Changing the interface of a minibinder against XisI

A tryptophan on a loop of the bacterial protein XisI marked one side of the site addressed by a 71-residue minibinder. Acidic residues lay beside it, and the site continued past a phenylalanine to a helix bearing methionine and leucine. All structures here were computed, not measured, and every effect on binding is a prediction drawn from them.

Target sequence: MDRLDLYRDLIQQVLSEFADWANSSPSQESEMICLFDEKRDHYLVLRARWGEYRCMQGAQIFVRIRNGKIWIEEDWTEDGIVTDLLEAGISEEEIVLGFQPPEMRQLTDFAVI

Starting binder: MTEKEREELVKSIIEESPLSEEKKEEIFEAYLYGRYGHNRELRKIFSSPDEEKVKEAAEIFKKWLEERAKQ

Predicted complex (target, then binder):
Amino acid sequence: MDRLDLYRDLIQQVLSEFADWANSSPSQESEMICLFDEKRDHYLVLRARWGEYRCMQGAQIFVRIRNGKIWIEEDWTEDGIVTDLLEAGISEEEIVLGFQPPEMRQLTDFAVI
Amino acid sequence: MTEKEREELVKSIIEESPLSEEKKEEIFEAYLYGRYGHNRELRKIFSSPDEEKVKEAAEIFKKWLEERAKQ
């Protein structure tokens, strides 16, 4: 399996498992919607709250593949989605914390670009 | 540097920022409890035993908060 095809599968698996877990809550205050575009390598979990007068939406998790690496652009999960990606077998050097300024990325064990 | 000293450093950076008091409280609470992936990774950097890394991160964090305040 091509390295990027493996990443695509792992990203979609990890994000889908998060969404399924979050949607199983009996509170039902919000819905986690997976929106995956494999052609452009954009992987979004949208958090949607459906109210009578307004719909409130935001990125719960936004991951994409850029220049052969996995960019975490948004991560509003309590425990951090990075942990799940590492447990799935993706190494730190293949992950960029896109939500951090580039100078801060140099202080982590993750890739800078 | 002790963990308490690191927490006081982070608190002082947030307090000195031009952010609103409500935003300062939100950011510091999220930092303390490692909530959200954004803050979990930031907390890991500040927990490093490498004091030069911590000092560098403090300067970068200060700049980052200043930029956020312009929005």

In the starting model, binder Y36 lay against that tryptophan, target W76, while binder G37, H38 and R40 hydrogen-bonded to the nearby target backbone. The rest of the binder's third helix, together with its fourth, covered target residues including F99, M104 and L107. Each mutant was made from the best design so far, the incumbent, and compared with it.

The first mutant carried H38P in helix 3. The histidine had hydrogen-bonded to target E74 and D75 and rested against D75, W76 and F99. The change was predicted to diminish binding. No reliable placement emerged for the mutant, so the cause remained uncertain, although losing those hydrogen bonds may have mattered in this setting.

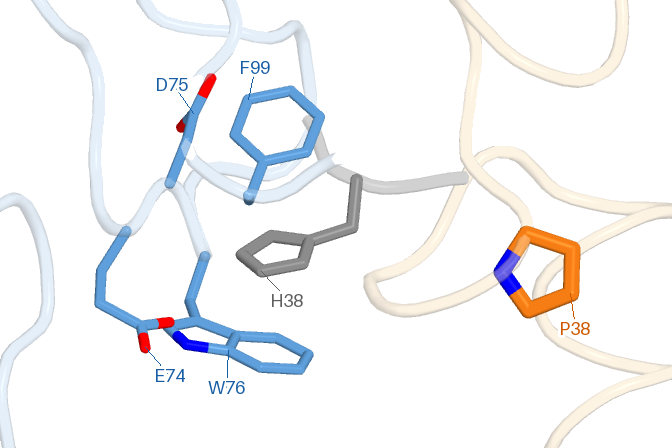
Binder H38P laid onto the earlier design's pose, with the old side chain gray, the new one orange, and target E74, D75, W76 and F99 blue. In every panel, a dashed line is a polar contact in that particular model; the description keeps to bonds found in a majority of the models.

E56K reversed the charge of a helix 4 residue that touched target L107. The predicted effect was positive, and this mutant became the incumbent. Lysine kept the L107 contact and binder W64 gained contacts with target Q100 and M104, while binder K53 lost its hydrogen bond to the L107 backbone. A positive charge may have suited the acidic target better.

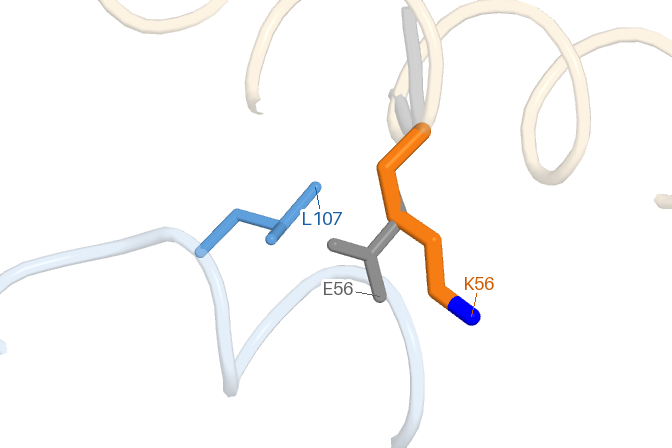
Binder E56K beside target L107.

Y33G removed an aromatic side chain from helix 2 that had no consistent contact with the target. The result was a predicted loss. Glycine made no lasting contact either, which suggested an effect within the binder, perhaps a loosened helix.

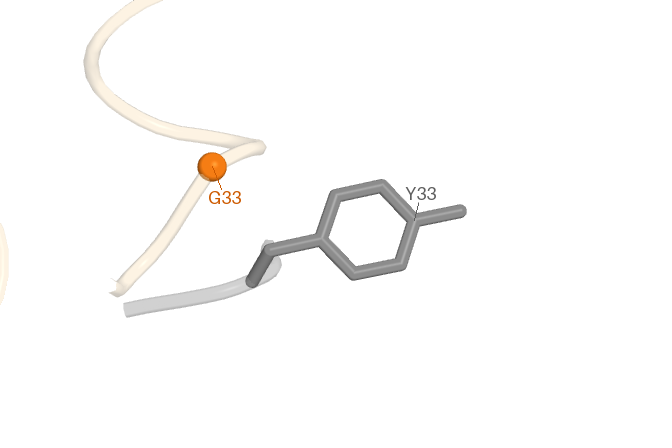
Binder Y33G, with no target residue near enough to be drawn.

In helix 4, I60N replaced an isoleucine that sat against target E103 and M104. The modelled interface deteriorated sharply. The mutant could not be positioned with confidence, plausibly because a polar amide was a poor partner for the methionine.

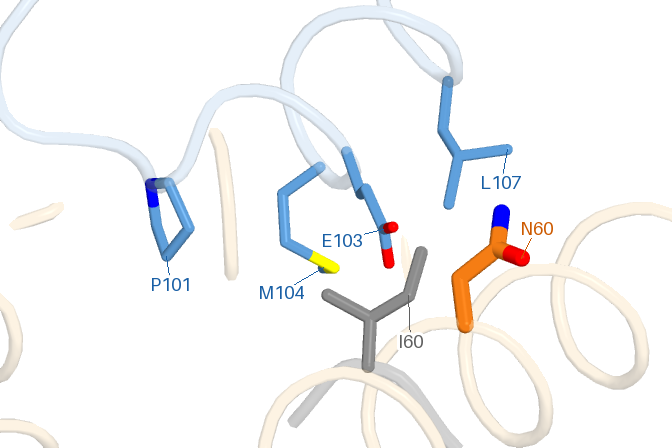
Binder I60N with target P101, E103, M104 and L107.

K56P exchanged the lysine next to target L107 for proline. This mutant was predicted to bind far worse. Proline still touched L107 and binder K53 recovered its hydrogen bond, but the incumbent's salt bridge from binder K63 to target E103 disappeared, as did the contact of binder W64 with target Q100. Lacking a backbone amide hydrogen, proline probably distorted helix 4.

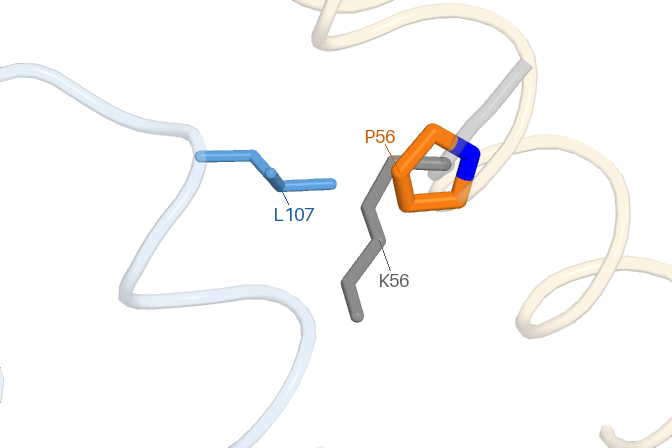
Binder K56P beside target L107.

H38Y enlarged a ring that, in the incumbent's model, lay against target W76 and F99 without the hydrogen bonds seen at the start. The predicted effect was negative. Tyrosine retained only F99, the K63 salt bridge was lost, and binder W64 parted from target Q100 and M104. The larger ring may have shifted how the binder sat.

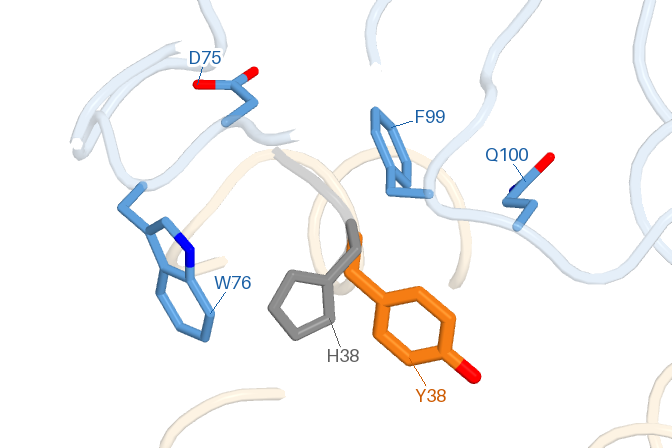
Binder H38Y with target D75, W76, F99 and Q100.

E41N shortened and neutralized a helix 3 glutamate that lay along target L97 and F99. A large predicted loss followed, and the model offered no dependable arrangement of the complex. Asparagine may have lacked the reach or the charge needed here.

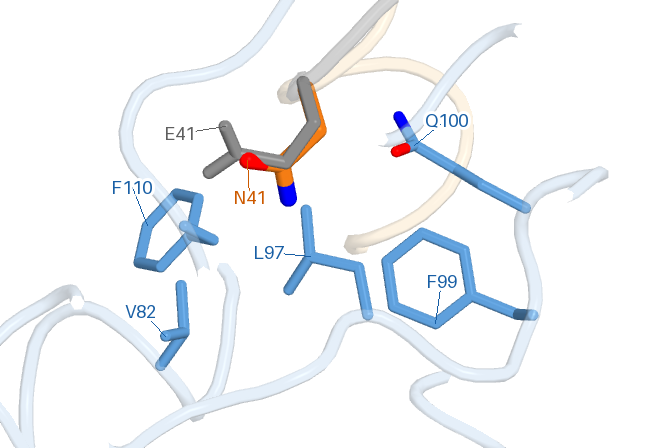
Binder E41N with target V82, L97, F99, Q100 and F110.

F61I altered a helix 4 phenylalanine that only grazed target M104. The change was predicted to diminish binding greatly. Isoleucine and binder A57 both now pressed against M104, and binder H38 reached target E74, but binder W64 lost Q100 and M104. Isoleucine branches close to the backbone, a shape that may have disturbed the packing of the helix despite the added contacts.

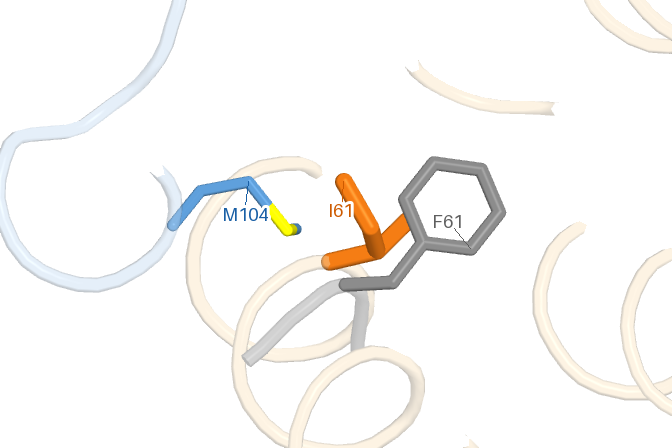
Binder F61I beside target M104.

A57N introduced a larger, polar group where a helix 4 alanine had brushed target M104 and L107. The mutant was predicted to bind much worse, and its position on the target was uncertain. There was probably little room for an amide beside these nonpolar side chains.

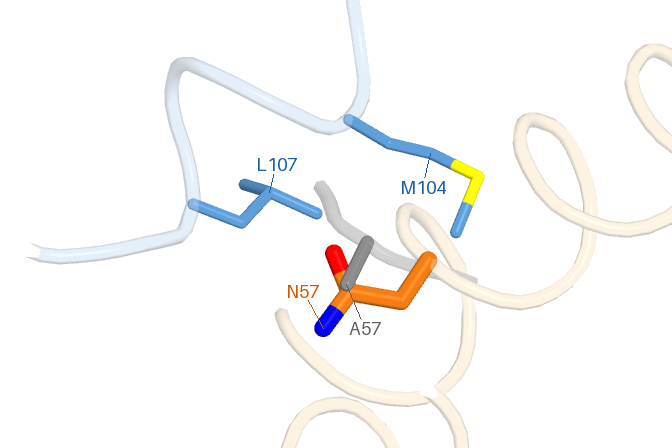
Binder A57N with target M104 and L107.

In the loop before helix 3, R35W replaced an arginine in marginal contact with target E78. The modelled interface deteriorated. Tryptophan found no stable partner on the target, and the change may have sacrificed an attraction to the acidic loop.

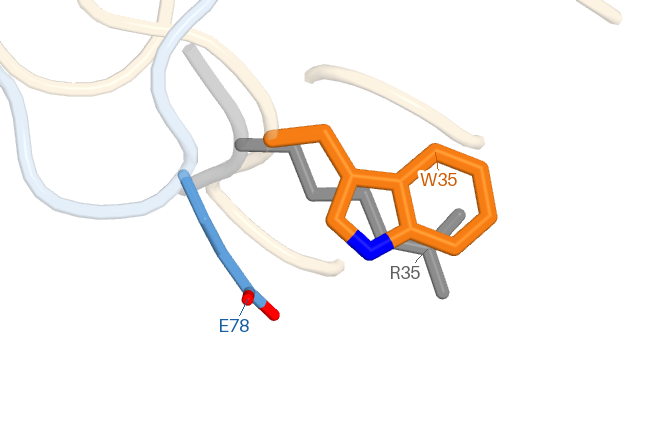
Binder R35W near target E78.

E41M put a long, nonpolar side chain in place of the glutamate against target L97 and F99. The predicted effect was strongly negative. Methionine kept those contacts and added target V82, while binder W64 lost target Q100 and M104. Since asparagine and methionine both removed the carboxylate, the charge may have mattered, though the contacts did not show how.

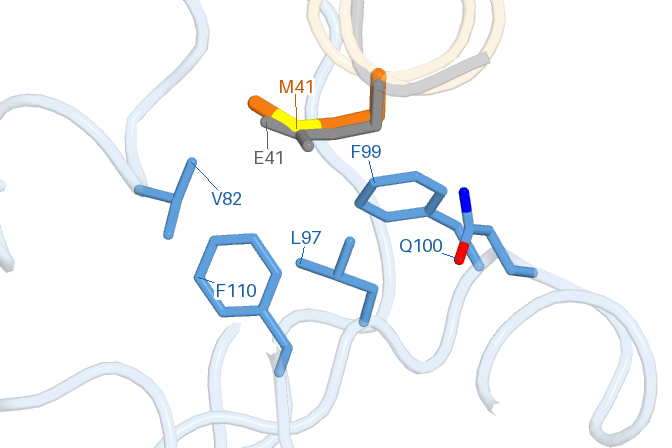
Binder E41M with target V82, L97, F99, Q100 and F110.

H38D substituted a short acid for the histidine touching target W76 and F99. This brought a predicted loss. Aspartate touched only F99, binder K56 left target L107, and the K63 salt bridge broke. As with tyrosine, the W76 contact was gone, and repulsion from target D75 may have added to the cost.

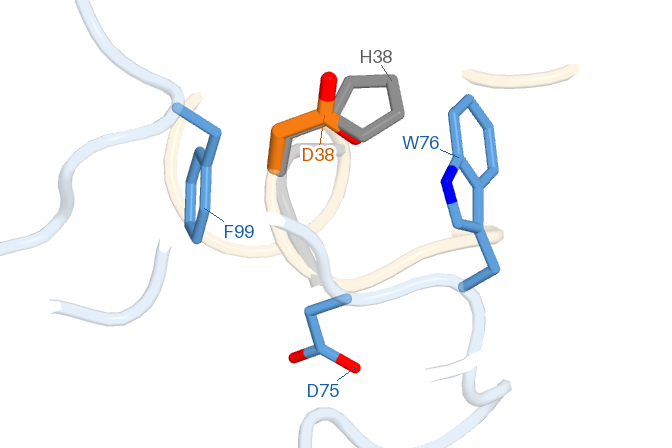
Binder H38D with target D75, W76 and F99.

I45E placed a charge in helix 3 where isoleucine had nestled against target M104, L107 and T108. Binding was predicted to diminish steeply, and no convincing bound arrangement was found. The likely reason was the cost of stripping water from a carboxylate on a largely nonpolar surface.

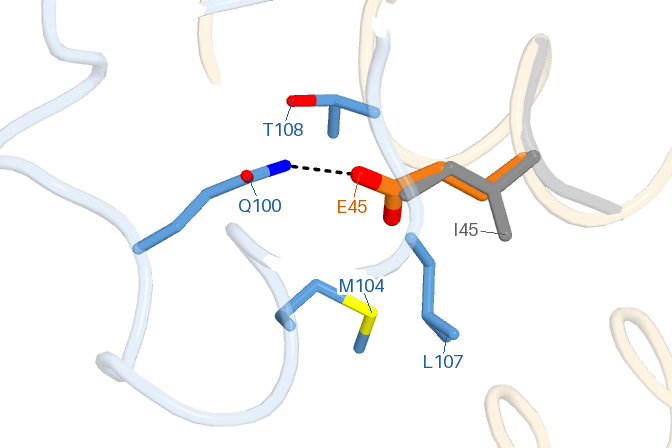
Binder I45E with target Q100, M104, L107 and T108.

H38P was next made in the incumbent carrying E56K, where the histidine contacted target W76 and F99. It was predicted to boost binding and was carried forward. Proline lay against target D75 and F99. Its compact ring is often well tolerated in the first turn of a helix and may have steadied the start of helix 3. The same change had been a predicted loss in the starting design, perhaps because histidine there had hydrogen bonds to give up.

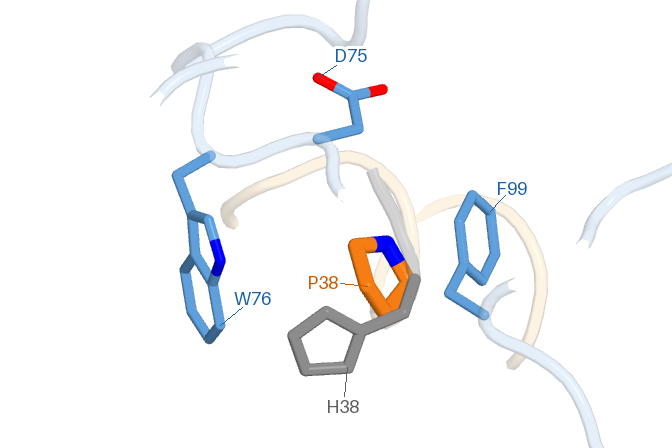
Binder H38P with target D75, W76 and F99.

N39Y changed the neighboring asparagine, which had no persistent target contact. The modelled interface improved, making this mutant the incumbent. Tyrosine settled against target W76, as did binder P38. In the binder's loop, R35 formed a salt bridge with target E78, and Y36 also met E78. Aromatic packing on the tryptophan probably helped seat the whole segment.

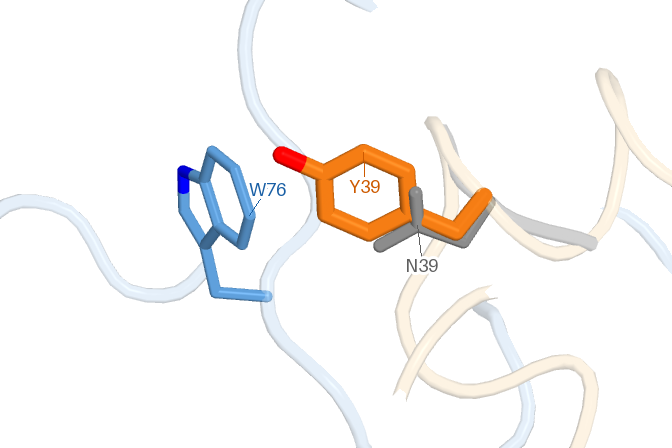
Binder N39Y beside target W76.

F61L put leucine in place of the phenylalanine at the fringe of target M104. Predicted binding was essentially unchanged, and the incumbent stayed. Leucine likewise only skimmed M104. Unlike isoleucine, it does not branch at the first side-chain carbon, which suggested that shape mattered more here than aromaticity.

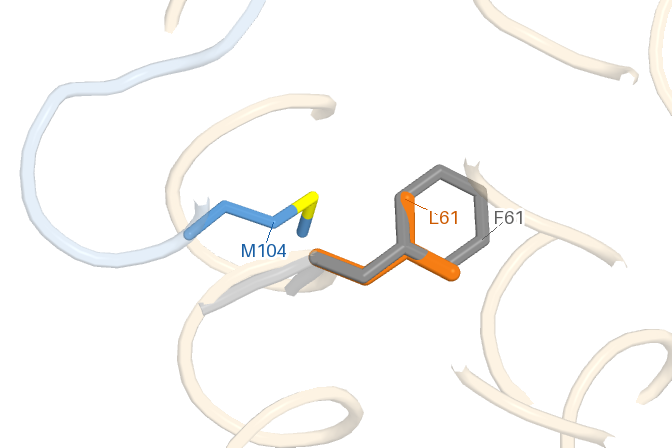
Binder F61L beside target M104.

K53W replaced a helix 4 lysine that leaned on target L107. The outcome was a large predicted loss. With no trustworthy placement there were no new contacts to inspect, but the rigid ring may have crowded this edge, and a potentially useful positive charge was gone.

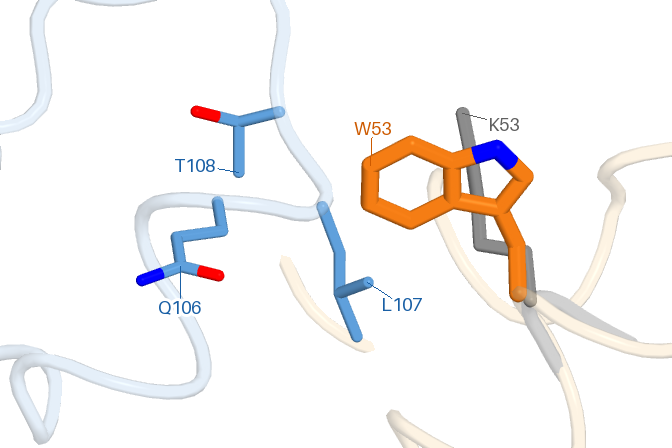
Binder K53W laid onto the earlier design's pose, with target Q106, L107 and T108.

The best design overall combined E56K, H38P and N39Y. It was predicted to bind far better than the starting binder, and its interface was modelled with confidence.

Final binder: MTEKEREELVKSIIEESPLSEEKKEEIFEAYLYGRYGPYRELRKIFSSPDEEKVKKAAEIFKKWLEERAKQ

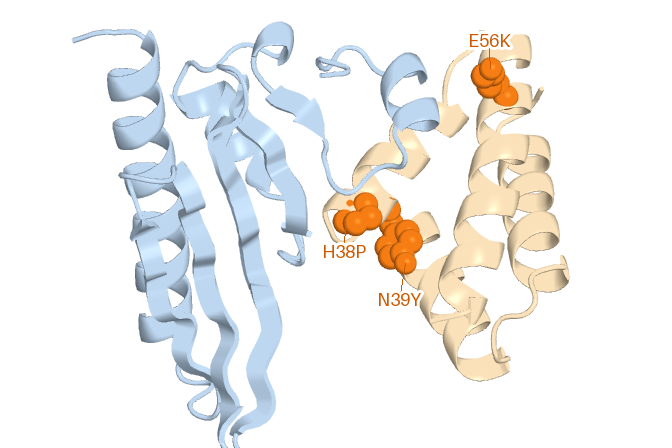
The final complex, with the target pale blue, the binder pale orange, and the side chains changed by H38P, N39Y and E56K as orange spheres.

Around target W76, the predictions favored tyrosine at binder position 39, alongside the existing Y36, and a compact proline at 38 once K56 was present. Tyrosine and aspartate at 38 were disfavored. Binder Y36 and G37 supplied backbone hydrogen bonds to this stretch of the target, while binder R35 paired with target E78 and binder R40 reached the backbone of target D79. Against target L97 and F99, glutamate at binder position 41 was preferred to either neutral replacement.

Around target M104 and L107, the predictions favored nonpolar side chains at binder positions 45 and 60, a small one at 57, and phenylalanine or leucine at 61. Binder L42 and W64, never varied, completed this patch. Lysines suited its rim, with binder K53 and K56 on target L107 and binder K63 paired with target E103. The models argued against polar groups within the patch, a bulky ring at 53 or 35, isoleucine at 61, and helix-breaking residues at 33 and 56. Extra local contacts brought no predicted gain in the mutants where binder W64 lost its hold on target Q100 and M104.